A binding site made mostly of loops poses a chemical problem: a partner must cover its exposed hydrophobic side chains while satisfying the backbone and charged groups between them. Here the site belongs to a dinitrogenase iron-molybdenum cofactor biosynthesis domain-containing protein from Clostridia, and the binder is a 120-residue nanobody.

Target: MGCIAVKVAIAKWENSISPLFDVSRELLVAEVERGQAITRRLVRFVEGDWFSRIEQVVNQGVETLICGGISDFYYRHLLARGIRVIPWVTGEVEEVLQAFGQNELSGKKFAMPGSGRWRRRCRGGW

Starting binder: QVQLQESGGGLVQPGGSLRLSCAASGSSVIIMFMGWYRQAPGKQREQVATILRNGRTFYADSVKGRFTISRDNAKNTVYLQMNSLKPEDTAVYYCNAFYRGRNGDPEASWGQGTQVTVSS

Structure prediction before any mutation:
């Protein structure tokens, strides 16, 4: 499988997926190739308005954001900027990153409880 | 759509305890998680503790072992038991709920905040 590395951001709180993207403090930005994270970089959000938060994600050059809860406002704005959003994810950051690389992130292990209907609506690109 | 009513804040000496409560009311919706955030002057709002529908909990490292989040599903209420309080715990504490709104869209609600002050 000849894949170019994909760049992904994960909204995190310490070692876990942040429960709510809207106020998360950190992103883990990773490049994933052949199912393996080959780089990892920690990015801390600088305080600002909603536009600044969107720009800070966009400026990482990621194609995908993995997060927990996310308000419809942020979801739609990120999507409009060409970023694929995989929401409703729970778990430890490294396990989630590994599952993303193995194309296994859609499993029930990582699903936020009660998210089933929203996972259908948000699954268009994952 | 979901209204959050916080209570339990106050002034306490270092080493003391407080118990915060947050009751969710409003329409019949599915709440995905509830939790507590705090904001000290000049700082960003930060996660303190979150409890998911299935009872799984998450805590900031700075409060692990001292704070406990719990919930009463019958009352749609979450609690934050705060023990061994330190001056650095001084902040406005906000309750949060994330839920499916009336049209099925994901929404967040926030309480107005309750002040916790830890000072001798």
């Amino acid at each position: 499988m000849g894949c170019i590395a994909v760049k992904v951001a994960i909204a995190k709180w310490e070692n876990s997926i942040s429960p709510l993207f809207d106020v998360s403090r950190e992103l883990l930005v990773a490049e994933v190739e052949r199912g393996q994270a080959i780089t990892r970089r920690l990015v801390r959000f600088v305080e600002g308005d909603w536009f600044s938060r969107i720009e800070q994600v966009v400026n990482q050059g990621v194609e995908t954001l993995i997060c927990g809860g996310i308000s419809d406002f942020y979801y739609r704005h990120l999507l409009a900027r060409g970023i694929r959003v995989i929401p409703w994810v729970t778990g430890e950051v490294e396990e989630v990153l590994q599952a993303f690389g193995q194309n296994e992130l859609s499993g029930k292990k990582f699903a936020m409880p009660g998210s089933g209907r929203w996972r259908r609506r948000c699954r268009g690109g994952w | 759509q979901v209204q959050l009513q916080e209570s339990g804040g106050g002034l306490v000496q270092p080493g003391g305890s407080l118990r915060l409560s947050c009751a969710a009311s409003g329409s019949s919706v599915i709440i995905m998680f509830m939790g507590w955030y705090r904001q000290a002057p000049g700082k960003q709002r930060e996660q303190v503790a979150t409890i998911l529908r299935n009872g799984r909990t998450f805590y900031a490292d700075s409060v692990k072992g001292r704070f406990t989040i719990s919930r009463d599903n019958a009352k749609n209420t979450v609690y934050l038991q705060m023990n061994s309080l330190k001056p650095e715990d001084t902040a406005v504490y906000y309750c949060n709920a994330f839920y499916r709104g009336r049209n099925g869209d994901p929404e967040a609600s926030w309480g107005q905040g309750t002040q916790v002050t830890v000072s001798s």

All structures and changes in binding are computed predictions, unconfirmed by measurement. Numbering is sequential along each chain, not by an antibody scheme, and residues belong to the binder unless marked as the target's. Each design is made from the best so far, called the parent.

## Design 1: positions 33 and 100

With F33->Y/R100->N, the binder is predicted to grip the target far worse. In the parent, F33 of CDR1 lies against target P19, L20 and M112, and R100 of CDR3 against target R117 and W118. A hydroxyl may be costly in the first, hydrophobic patch, but the variant has no reliable pose, and neither substitution can be singled out. The parent stays.

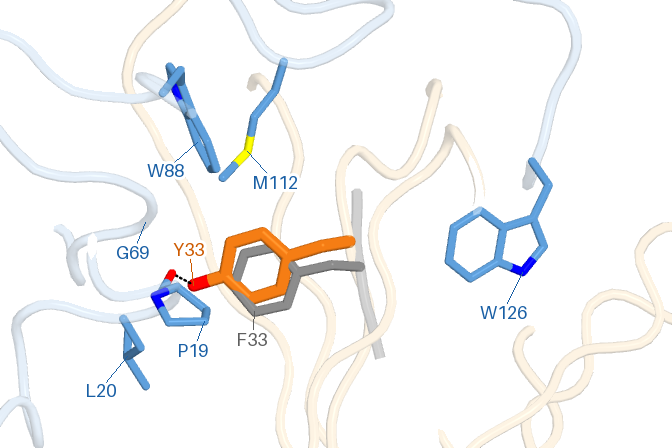
F33->Y is shown with the old side chain gray, the new one orange and target residues, including P19, L20 and M112, blue. Each close-up shows one of several predicted models, with close polar atoms joined by dashes; a bond that most other predictions lack is treated as absent in the text.

## Design 2: position 106

P106->N greatly improves predicted affinity. The CDR3 proline rests on target W88 and W118. Asparagine keeps the first contact and hydrogen-bonds to target D72 through both backbone and side chain. Proline has neither a backbone NH nor a polar side chain, so supplying them probably explains the gain. This design becomes the parent.

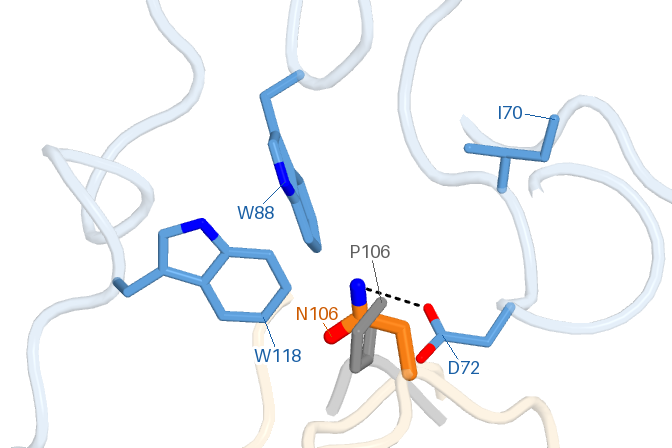
P106->N is shown with target I70, D72, W88 and W118.

## Design 3: positions 50 and 96

When T50->D/N96->S is introduced into the parent, modelled binding declines sharply. T50 of CDR2 sits against target P19, while N96 of CDR3 only grazes target L20. Burying a carboxylate beside proline could be expensive, though without a trustworthy pose for the variant this is conjecture. Both substitutions are dropped.

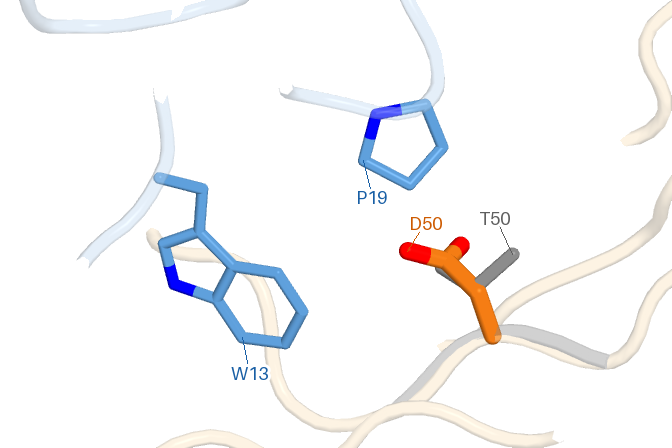
T50->D is laid onto the parent's pose beside target W13 and P19.

## Design 4: positions 58 and 105

F58->Y/D105->G is expected to leave the binder holding the target more tightly. In CDR2, tyrosine keeps the contact with target W13 and adds target S16. In CDR3, glycine removes a negative charge beside target D72 and makes a backbone hydrogen bond to it. Relief of repulsion is a plausible cause, although either change may contribute. Both are carried forward.

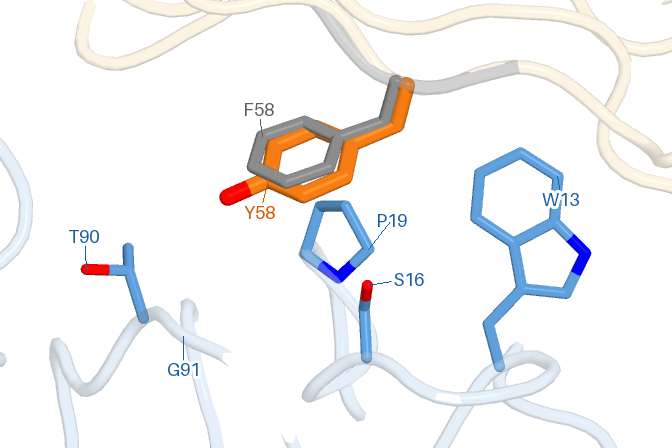
F58->Y is shown near target W13, S16 and P19.

## Design 5: positions 98 and 104

Introduced into the parent, F98->L/G104->N produces a large loss in computed binding. The F98 ring in CDR3 spans target L20, G69, I70, S71 and W88; leucine no longer reaches target I70 or S71. Position 104 merely trades a marginal contact with target D72 for one with target W118, so the missing ring is the likelier cause. Neither change is kept.

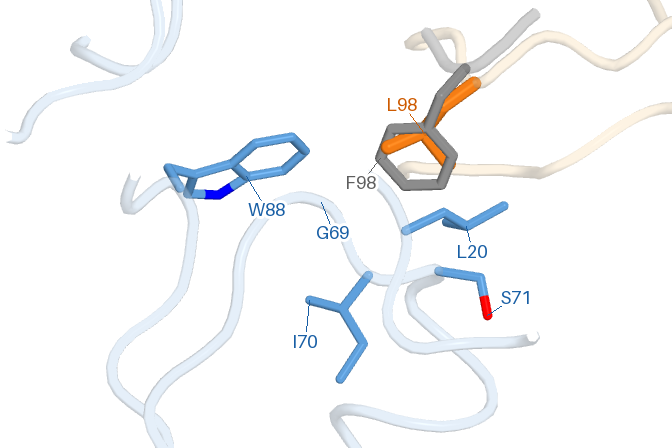
F98->L is shown among target L20, G69, I70, S71 and W88.

## Design 6: position 52

Under L52->D, predicted binding is worse. L52 of CDR2 brushes target T90, P113 and W126, whereas aspartate settles against target P113, which cannot compensate its charge. Elsewhere, I30 loses target C122 and M32 loses target M112. Desolvation and these indirect losses may both matter, and the parent stands.

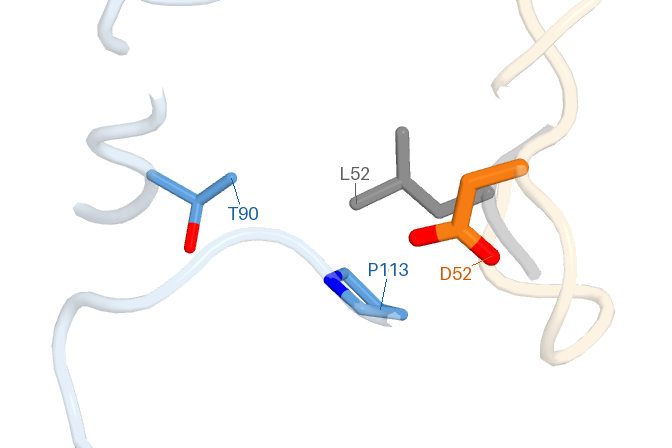
L52->D is shown beside target T90 and P113.

## Design 7: positions 27 and 58

With S27->G/Y58->N, the modelled binder grips the target about the same. Position 27 in CDR1 only skims target G124 in either form. N58 gives up target S16 but still meets target W13, which suggests that an aromatic ring is dispensable here. The parent is retained.

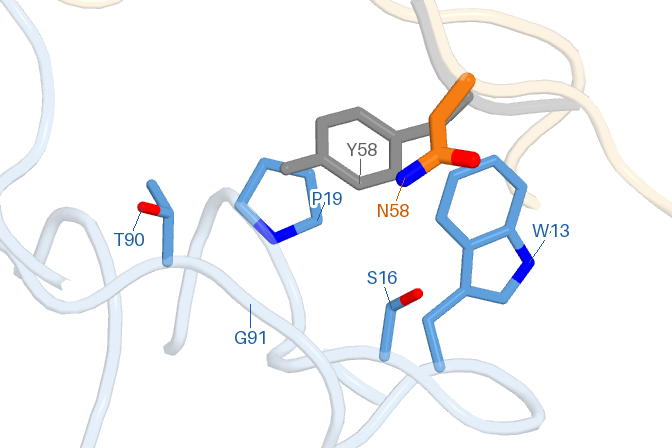
Y58->N is shown near target W13, S16 and P19.

## Design 8: positions 34 and 96

M34->D/N96->S weakens predicted affinity. M34 of CDR1 lies against target W126 and N96 grazes target L20, but neither replacement holds a steady contact. I31 also loses its backbone hydrogen bond to target G125. Aspartate is probably a poor substitute for methionine against an indole ring, though the serine may share the blame. Both are discarded.

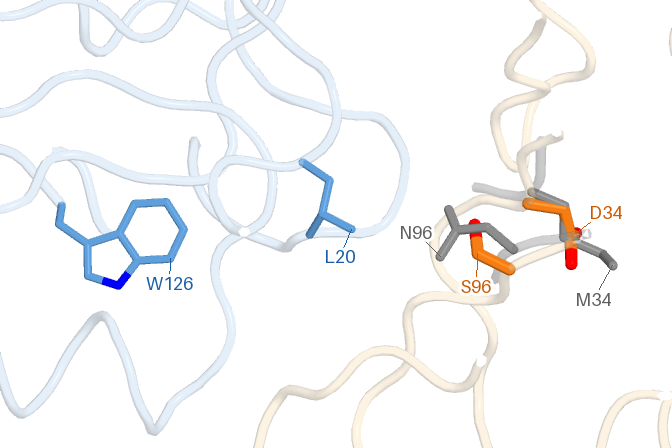
M34->D/N96->S is shown with target L20 and W126.

## Design 9: positions 52 and 53

When L52->I/R53->Y enters the parent, computed binding declines steeply. R53 of CDR2 contacts target P113 and W126 and hydrogen-bonds to the latter's backbone. Tyrosine loses all this and only brushes target R117, while I52 takes up contact with target P113. I31 also parts from target G125, suggesting a loosened hold on the target's C-terminal tail. The parent is unchanged.

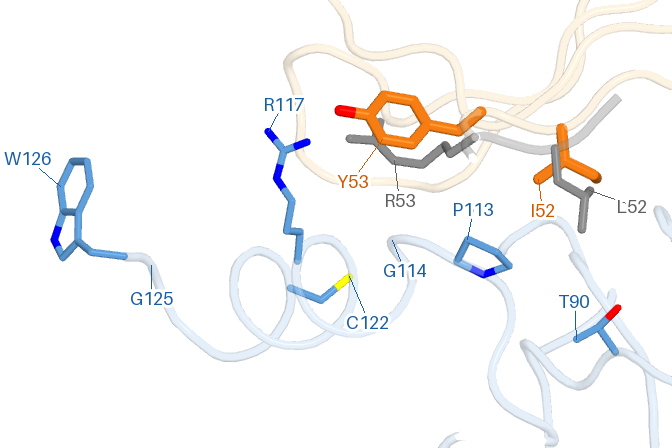
L52->I/R53->Y is shown near target P113, R117, G125 and W126.

## Design 10: positions 98 and 100

F98->N/R100->N is predicted to leave the binder attached far less tightly. N98 exchanges the ring's broad packing for a hydrogen bond to the backbone of target D72. R100 bonds to the backbone of target G114, S115 and G116, but N100 reaches only target S115, and the pose shifts. As in design 5, loss of the ring may dominate, but it is not tested alone. Neither substitution survives.

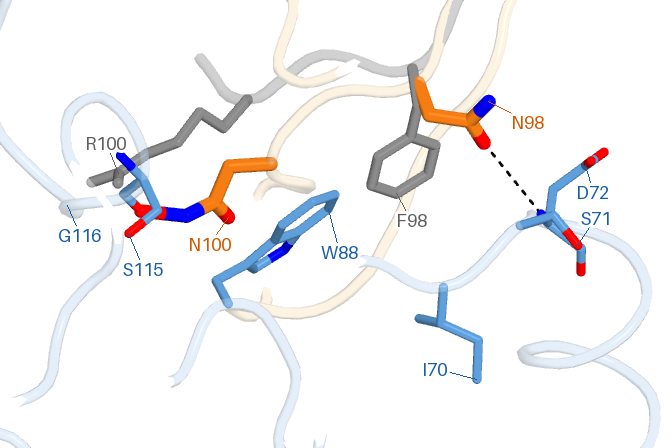
F98->N/R100->N is shown near target D72, W88 and S115, with the parent laid onto the new pose.

## Design 11: positions 59 and 102

Introduced into the parent, Y59->R/R102->P produces no net change in modelled binding. Either residue at CDR2 position 59 sits at the fringe of target W13 and E14. Proline removes the contact of CDR3 residue R102 with target W118, apparently at little cost. The parent stays.

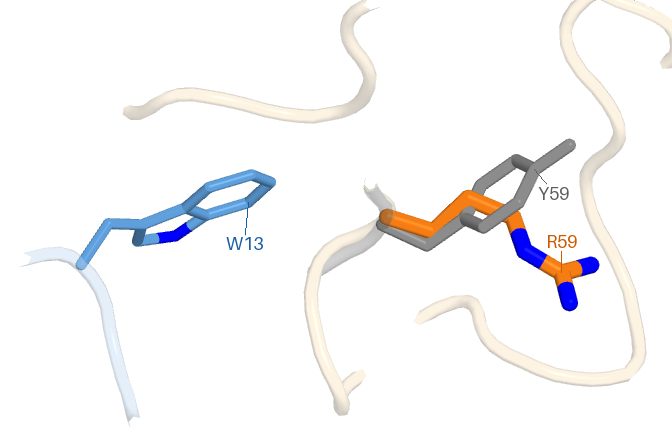
Y59->R is shown beside target W13.

## Design 12: positions 58 and 59

Under Y58->L/Y59->I, predicted binding is better. L58 keeps target W13 and exchanges polar target S16 for target P19, plausibly a good match for an aliphatic side chain. I59 remains at the fringe of target W13 and E14, so the contacts point to position 58 without isolating it. This design becomes the parent.

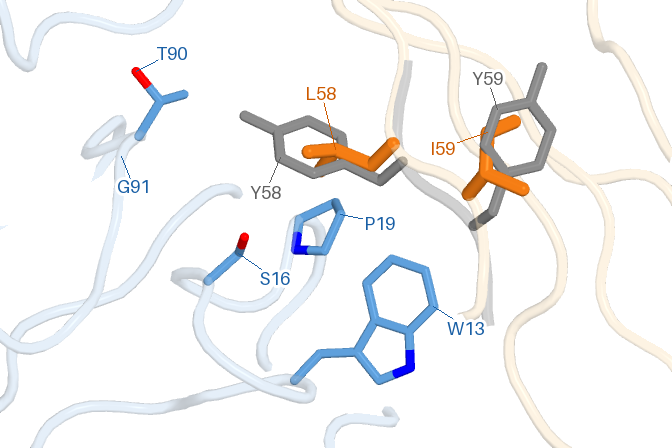
Y58->L/Y59->I is shown near target W13, S16 and P19.

## Design 13: position 100

With R100->K, the binder is expected to grip the target about as well. Lysine forfeits arginine's hydrogen bonds to the backbone of target G114, S115 and G116, keeps target W118 and adds target W88. Either the packing compensates or those bonds contribute little. Arginine is retained.

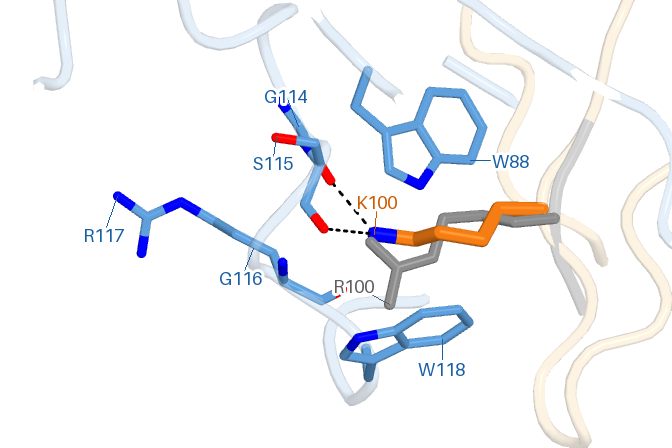
R100->K is shown with target W88 and G114 through W118.

## Design 14: positions 33 and 96

F33->M/N96->Y weakens computed affinity. Methionine keeps target P19 and M112 but loses target L20. Y96, larger than the asparagine it replaces, now presses on target L20 and V23, while M32 loses target M112 and G114. The added packing seemingly fails to offset the losses in CDR1, though either substitution could be responsible. Both are dropped.

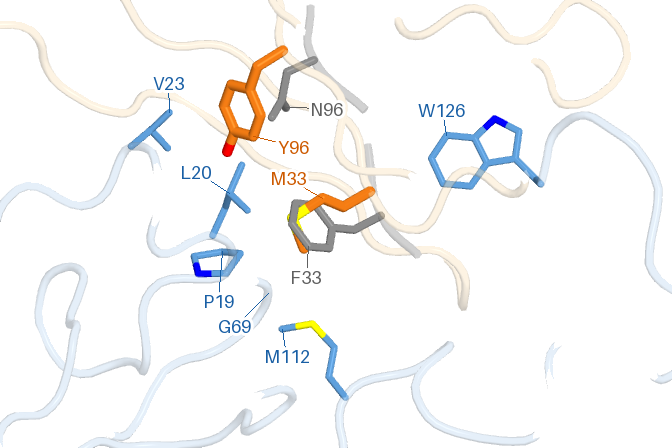
F33->M/N96->Y is shown near target P19, L20, V23 and M112.

## Design 15: position 27

When S27->N is introduced, predicted binding holds steady. Neither side chain makes a lasting target contact, and the loss of N73's contact with target W126 has no evident cost. The parent stands.

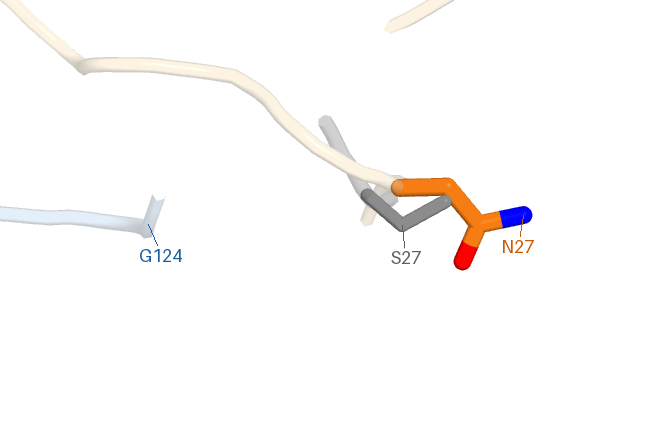
S27->N is shown near target G124.

## What the predictions favor

The best overall is design 12, which carries Y59->I/D105->G/P106->N and a net F58->L, and is predicted to bind far better than the start.

Final binder: QVQLQESGGGLVQPGGSLRLSCAASGSSVIIMFMGWYRQAPGKQREQVATILRNGRTLIADSVKGRFTISRDNAKNTVYLQMNSLKPEDTAVYYCNAFYRGRNGGNEASWGQGTQVTVSS

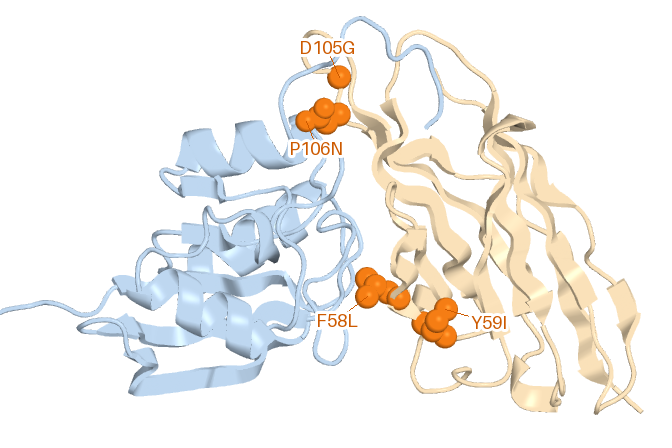
The final complex shows the target in pale blue, the binder in pale orange and the side chains that differ from the start as orange spheres.

The predictions favor a hydrophobic center, with phenylalanine at 33 against target P19, L20 and M112, and at 98 against target L20, I70 and W88. They also favor keeping M34 and R53 on target W126, alongside CDR1 backbone bonds to the target's tail. Every design that replaces one of these side chains fares worse, although always with a second substitution present.

Beside target D72, they favor hydrogen-bonding groups and no negative charge: asparagine at 106, the clearest single gain, and probably glycine at 105. Leucine at 58, paired with isoleucine at 59, suits target W13 and P19. Position 100 accepts arginine or lysine, and positions 27, 59 and 102 appear tolerant. The changes to avoid are aspartate at 52, and probably at 34 and 50, where it faces nonpolar rings, and any trade of broad aromatic packing for an isolated hydrogen bond.